Our target is the tellurite resistance protein TerB, and our binder is a nanobody. Every structure and every verdict on binding here comes from prediction, not measurement.

Here is the target: MEDTDLVASLIPAIEQQLESPETPFVKKTYERLMKDEETDEEDVLYMMAICLADESNRMFIDKRDFDIARYKELLDALPEIPQG

And here is the starting design: QVQLQESGGGLVQAGGSLRLSCAASGRISSFAFMGWYRQAPGKEREFVATITLGGRTEYADSVKGRFTISRDNAKNTVYLQMNSLKPEDTAVYYCAASVSYVSSSSRGQPDAYDYWGQGTQVTVSS

In silico complex, binder last:
Amino acid sequence: MEDTDLVASLIPAIEQQLESPETPFVKKTYERLMKDEETDEEDVLYMMAICLADESNRMFIDKRDFDIARYKELLDALPEIPQG
Amino acid sequence: QVQLQESGGGLVQAGGSLRLSCAASGRISSFAFMGWYRQAPGKEREFVATITLGGRTEYADSVKGRFTISRDNAKNTVYLQMNSLKPEDTAVYYCAASVSYVSSSSRGQPDAYDYWGQGTQVTVSS
């Protein structure tokens, strides 16, 4: 395994945020996307992990703190996938 | 500014195998799902297979058990392994992709896909 799926590695962080009272907007996004009975939970978690990865990467590139407002905006735009 | 380019088509005898590839290039770095359609002469374009970023797959009944879709998210590439080919699989095969996730029932509809390739011919002789 030369390459690691860095997005998938963030799924446990999404799962922690789902249970955290400090990030209620994460659970709200999950519930909104899961309302469609045909939606696969794995796809939802992966999409949310993409949003977390996007803001985390931006934090390092821009040399700033994690921007919760931007993270929420990315999540609110799902199911449209962030493109960086 | 997004280009989808299919490859791997050709002529093969019935019972044979082919592997199609579709590579994406341009400004889009991630697709929510990618898939394959095909169109035989005189027929409408039909759904073959789709795969999401999370790996969820759906297949048309006519290809289940014979075709396998897979993707490499890092390369924005989707593959279609076609085994046990039959003359009725003869068609132009098109790659398709979308940047917005939709449910499985919607991924079988052509209007769910934002981008389409030019197609690659698959011909299965008896």

We number sequentially along each chain, without an antibody scheme. All three binding loops touch TerB. In CDR1, I28, S29 and S30 gather around the target's Q83, while A32 rests on I81. In CDR2, T52 and the G54 backbone hydrogen-bond to the target's D43, L53 lies against Y46 and I81, and R56 forms a salt bridge with D40. In CDR3, V99 and Y101 pair backbone to backbone with the target's I81 and P79, the Y101 ring meets T39, D43 and M47, and S103 and S105 reach E38. Replacements are always in the binder, and this design is our first lead.

## Round 1

Once Y101->V + Q109->E is made, the binder is predicted to grip the target far more loosely than the starting design does. Y101 lay against the target's T39, D43 and M47, whereas Q109 had no lasting contact. The variant cannot be placed reliably, so losing the ring is only a plausible cause. Extra negative charge facing an acidic target could also contribute.

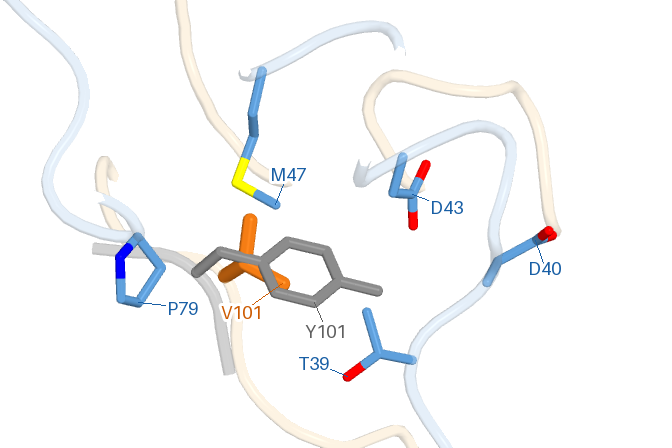
Y101->V is shown with the old side chain gray, the new one orange, and target residues including D43, M47 and P79 blue. In every panel, a dashed line is a polar contact in that particular model; some don't hold up in repeat predictions, and the text doesn't count them.

## Round 2

It would seem that S30->R + Y101->A leaves predicted affinity lower. R30 gains contact with the target's I50, I81 and P82. Alanine keeps the backbone bond to P79 and touches M47, but gives up T39 and D43, and the binder's G54 also releases D43. Those losses probably outweigh whatever arginine adds, and we keep the starting design.

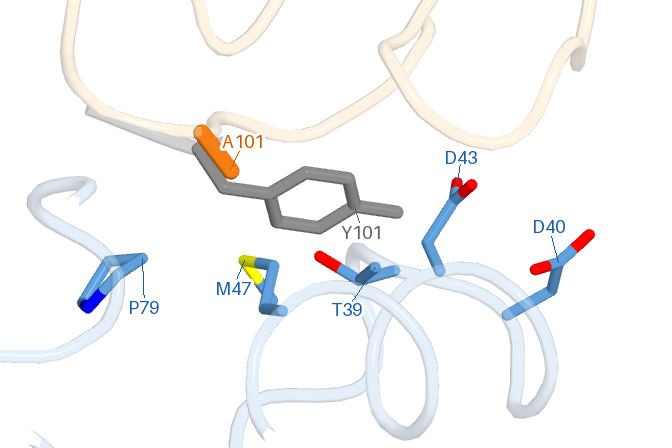
Y101->A is shown beside target residues T39, D43, M47 and P79.

## Round 3

Once S30->R + L53->M is made, the modelled interaction is strengthened. R30 keeps the backbone bond to the target's Q83, lies along I50 and I81, hydrogen-bonds to the P82 backbone and forms a salt bridge with D54. Its long stem suits the nonpolar surface, and its charged tip suits the acid. M53 adds I50 to leucine's contacts with Y46 and I81. We cannot divide the credit, and both replacements enter the current lead.

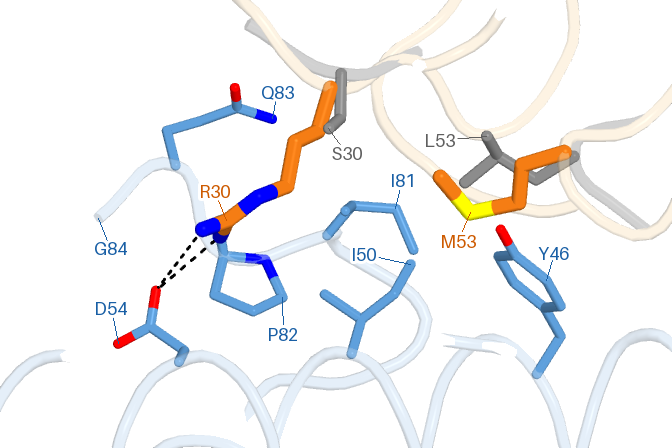
S30->R + L53->M is shown among target residues Y46, I50, D54, I81, P82 and Q83.

## Round 4

With V99->T + S100->R, the binder is expected to grip more tightly than the current lead does. Threonine, shaped much like valine, keeps the backbone pairing with the target's I81 and adds a hydrogen bond to E80. Where S100 only grazed the target, R100 rests on P79 and forms a salt bridge with E80. Engaging that acid plausibly explains the gain, and we carry both forward.

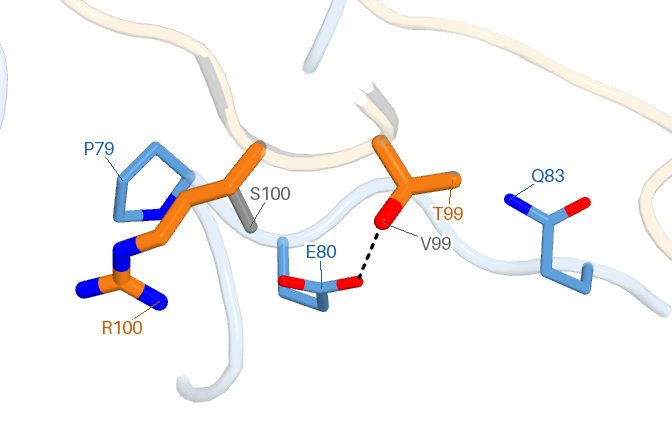
V99->T + S100->R is shown beside target residues P79, E80 and Q83.

## Round 5

It would seem that M53->V + T99->H leaves computed affinity lower. Valine still touches the target's Y46 but appears too short for I50 and I81. Histidine preserves the backbone pairing with I81 and loses the hydrogen bond to E80. Either loss could matter, and the current lead stays.

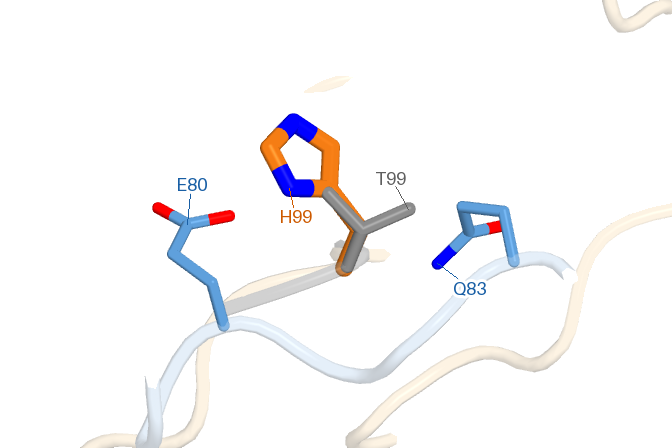
T99->H is shown near target residues E80 and Q83.

## Round 6

Once M53->F + T99->Y is made, the predicted interaction is severely undermined. F53 retains the target's Y46 and I50 but loses I81, Y99 gives up the bond to E80, and the binder's R30 slips off I50. Rigid rings may fit poorly where a flexible methionine and a compact threonine sat.

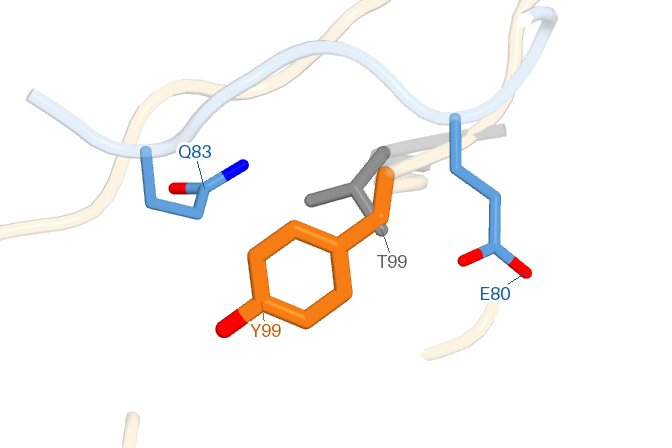
T99->Y is shown near target residues E80 and Q83.

## Round 7

With T52->N + S103->A, the binder is predicted to grip more loosely than the current lead does. N52 still hydrogen-bonds to the target's D43 but no longer nestles against it, while A103 touches E38 as serine did. Farther off, the binder's R30 trades I50 for Q83, and A32 leaves I81. The cost may lie in these scattered packing changes.

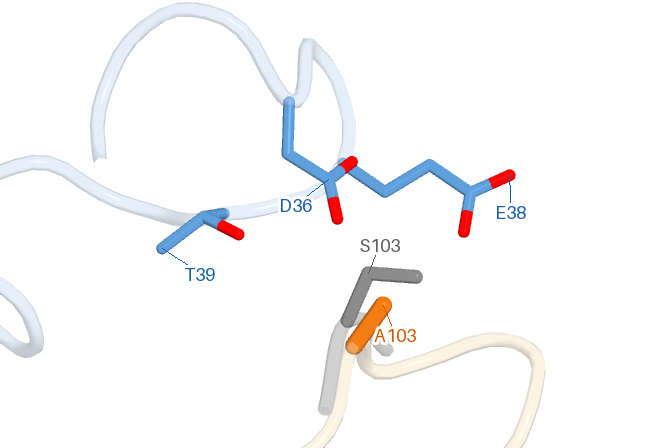
S103->A is shown beside target residues D36, E38 and T39.

## Round 8

It would seem that S29->Y + R107->L leaves predicted affinity much lower. Tyrosine leans on the target's Q83 but loses serine's hydrogen bond to that side chain. R107 only brushed D43, leucine finds no steady partner, and the binder's R56 loses its salt bridge with D40. Positive charge near this acidic patch may matter even without close contact.

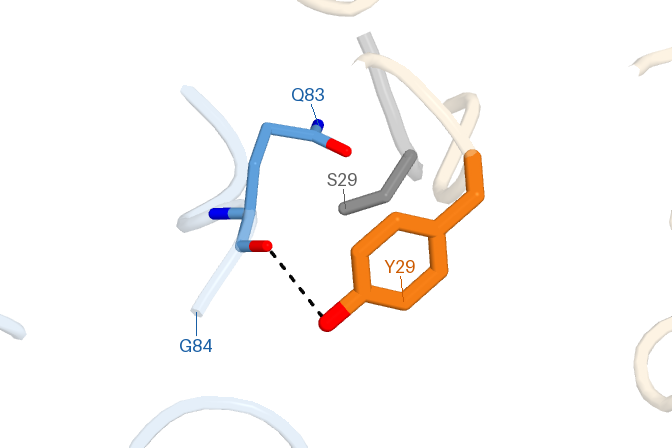
S29->Y is shown next to target residues Q83 and G84.

## Round 9

Once T99->K + R100->W is made, the modelled interaction is greatly weakened. The salt bridge with the target's E80 moves from position 100 to K99, replacing threonine's hydrogen bond. Tryptophan lies over P79 and E80, and the binder's R30 loses I50. The added bulk may be awkward, but the contacts do not fully explain so large a drop.

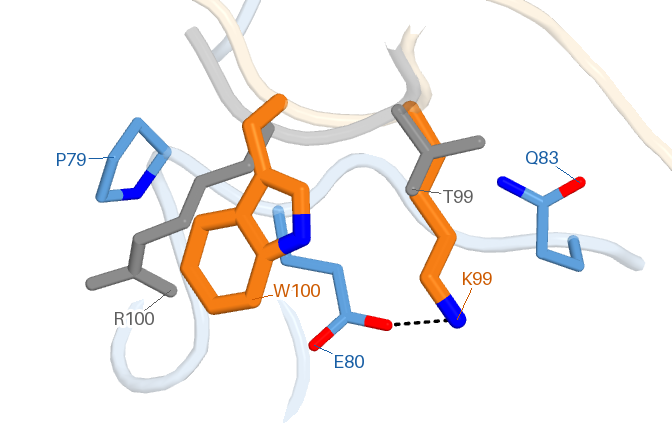
T99->K + R100->W is shown beside target residues P79, E80 and Q83.

## Round 10

After Y101->N + S103->L, the binder is expected to hold the target more loosely than the current lead does. Asparagine keeps the target's M47 and P79 but loses T39 and D43, just as alanine did. L103 picks up T39, while the binder's S105 loses its hydrogen bond to E38. The added leucine contact apparently cannot cover these losses.

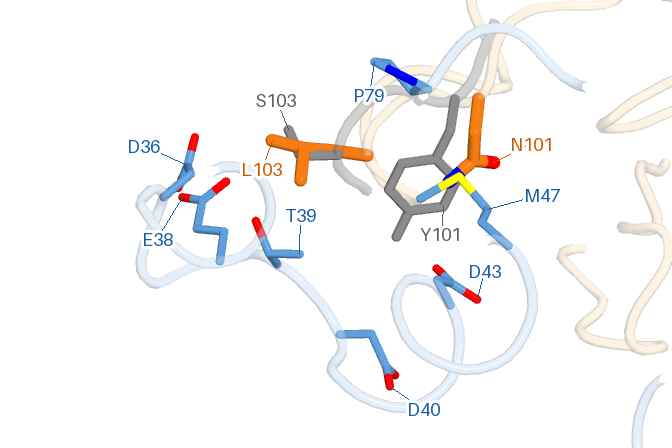
Y101->N + S103->L is shown among target residues E38, T39, D43, M47 and P79.

## Round 11

It would seem that I28->H + R100->I leaves predicted affinity about where it was. H28 settles against the target's Q83, which isoleucine only skimmed. I100 rests on P79 and E80 without a salt bridge, and the binder's S29 and T99 lose hydrogen bonds to Q83 and E80. New packing may offset the polar losses. Neither replacement is carried forward.

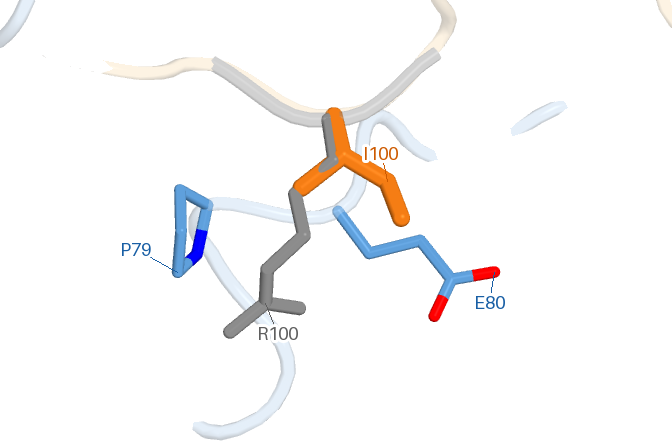
R100->I is shown beside target residues P79 and E80.

## Round 12

Once S105->D + R107->G is made, the computed interaction is badly undermined. S105 hydrogen-bonded to the target's E38, whereas aspartate makes no stable contact and is probably repelled. Glycine removes a positive charge near D43 and may loosen the loop. Across the interface, the binder's S29 also loses its bonds to Q83, suggesting a wider shift.

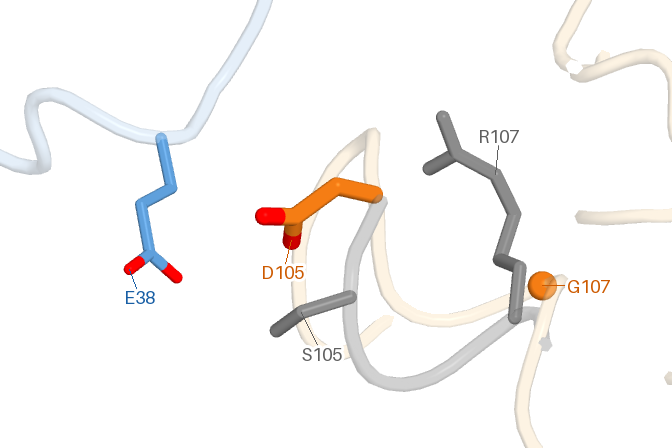
S105->D + R107->G is shown near target residue E38, with the old binder laid onto the new pose.

## Round 13

With M53->L + Y101->S, the binder is predicted to grip far more loosely than the current lead does. Leucine touches the same target residues as methionine here: Y46, I50 and I81. Serine keeps M47 and the backbone bond to P79 but loses T39 and D43. That points toward the missing ring, although the pair does not isolate it.

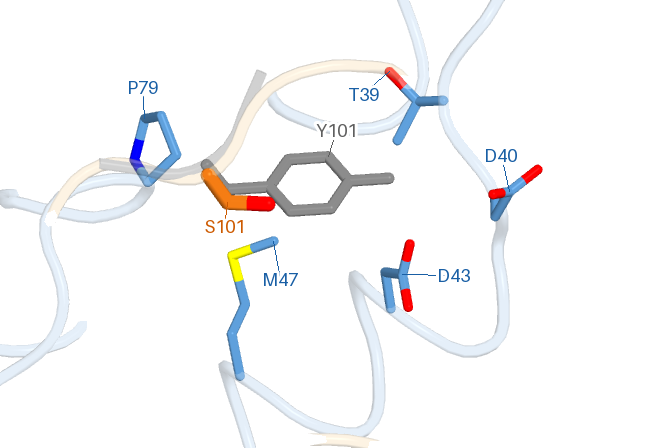
Y101->S is shown beside target residues T39, D43, M47 and P79.

## Round 14

It would seem that R30->K + T52->H leaves modelled affinity far lower. No trustworthy pose emerges, so we can reason only from the old contacts. Lysine keeps the charge but may not bridge the target's D54 and P82 as arginine's broad tip did. Histidine may crowd D43, where threonine fitted closely.

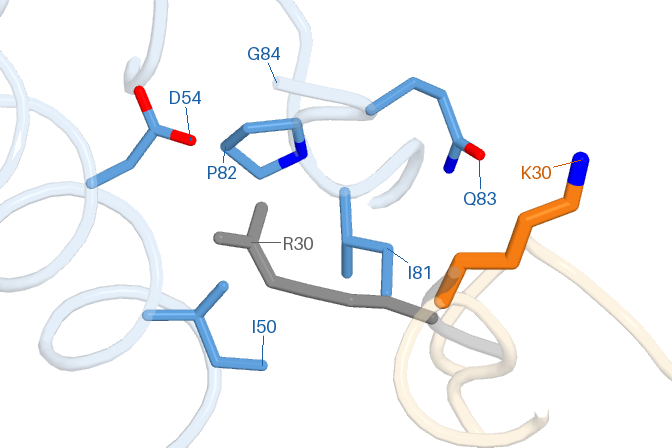
R30->K is shown among target residues I50, D54, I81, P82 and Q83.

## Round 15

Once R30->S + Y101->F is made, the predicted interaction is weakened. Serine retains only the backbone bond to the target's Q83, surrendering I50, D54, I81 and P82. Phenylalanine loses T39 and the hydrogen bond to D43, but its ring lies against D43, M47 and I81. The larger contact loss is at position 30, so we cannot judge the tyrosine hydroxyl separately.

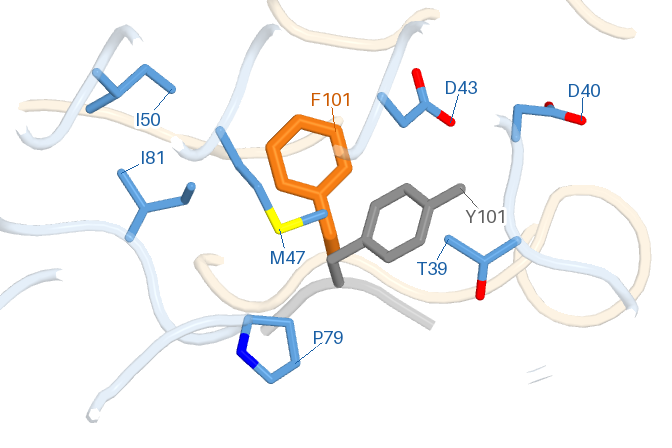
Y101->F is shown among target residues T39, D43, M47, P79 and I81.

## Round 16

With F33->Y + A112->S, the binder is expected to grip more tightly than the current lead does. Neither position has a steady contact with the target, before or after. Elsewhere, the binder's M53 gains a backbone hydrogen bond to Y46, and R30 leaves I81. The new hydroxyls may adjust the loops indirectly, but the contacts do not settle the cause. Both replacements join the current lead.

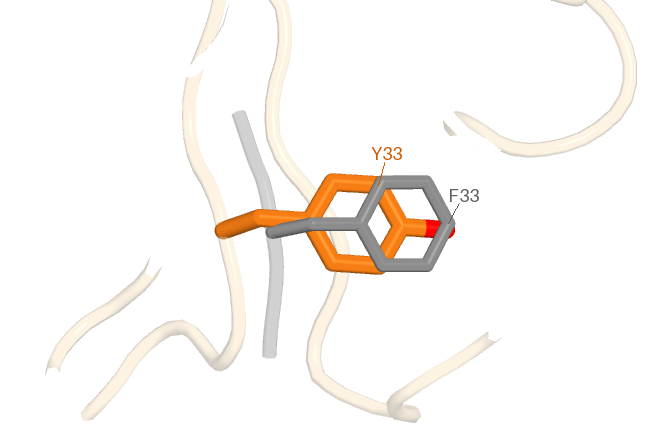
F33->Y is shown with no target residue close enough to be drawn.

## Round 17

It would seem that S29->D + Y101->R leaves predicted affinity much lower. In the current lead, S29 hydrogen-bonds to the target's Q83, and Y101 lies against D43, M47 and I81. The variant has no dependable placement. Arginine may be a poor substitute for a ring on this partly nonpolar surface, and aspartate may disturb the bonds to Q83.

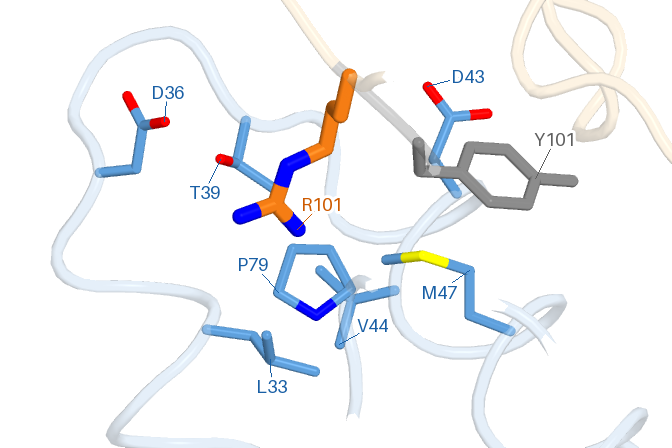
Y101->R is shown among target residues T39, D43, V44, M47 and P79.

## What the target wants

The best design overall comes from round 16 and is predicted to bind far better than the start. It carries S30->R + F33->Y + L53->M + V99->T + S100->R + A112->S.

Here is its sequence: QVQLQESGGGLVQAGGSLRLSCAASGRISRFAYMGWYRQAPGKEREFVATITMGGRTEYADSVKGRFTISRDNAKNTVYLQMNSLKPEDTAVYYCAASTRYVSSSSRGQPDSYDYWGQGTQVTVSS

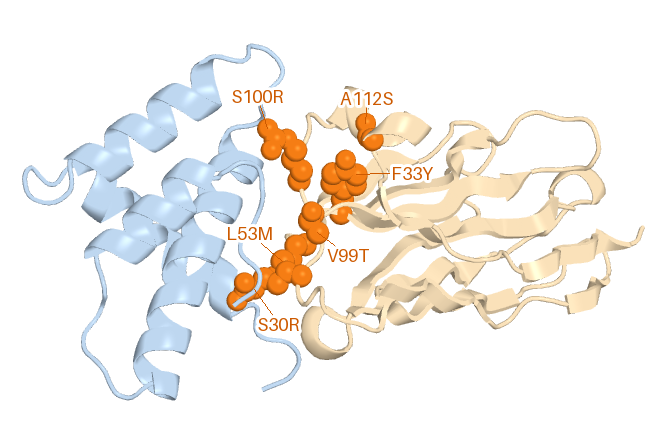
The whole final complex is shown with the target pale blue, the binder pale orange, and side chains that differ from the start as orange spheres.

So what do the predictions favor? At the center, they favor an aromatic ring at binder position 101, against the target's D43, M47 and I81. Every variant that replaced this tyrosine fared worse, although each carried a second change. Nearby, they favor arginine at 30, reaching past I50 to D54, and a flexible nonpolar side chain such as methionine at 53, over Y46 and I50.

Along the target's tail, they favor backbone pairing from binder positions 99 and 101, with small hydrogen-bonding side chains at 29 and 99 for Q83 and E80. Arginine suits position 100, though its salt bridge is absent from the final model, and a variant with isoleucine held level. Around the acidic stretch from E38 to D43, they favor the binder's serines at 103 and 105 and arginines at 56 and 107, both arginines forming salt bridges in the final model. Away from direct contact, they favor Y33 and S112 as a pair.

With the caution that all replacements came in pairs, the predictions argue against shrinking position 101, putting bulky residues at 52 or 99, placing valine or a ring at 53, and making CDR3 more negative against this acidic target.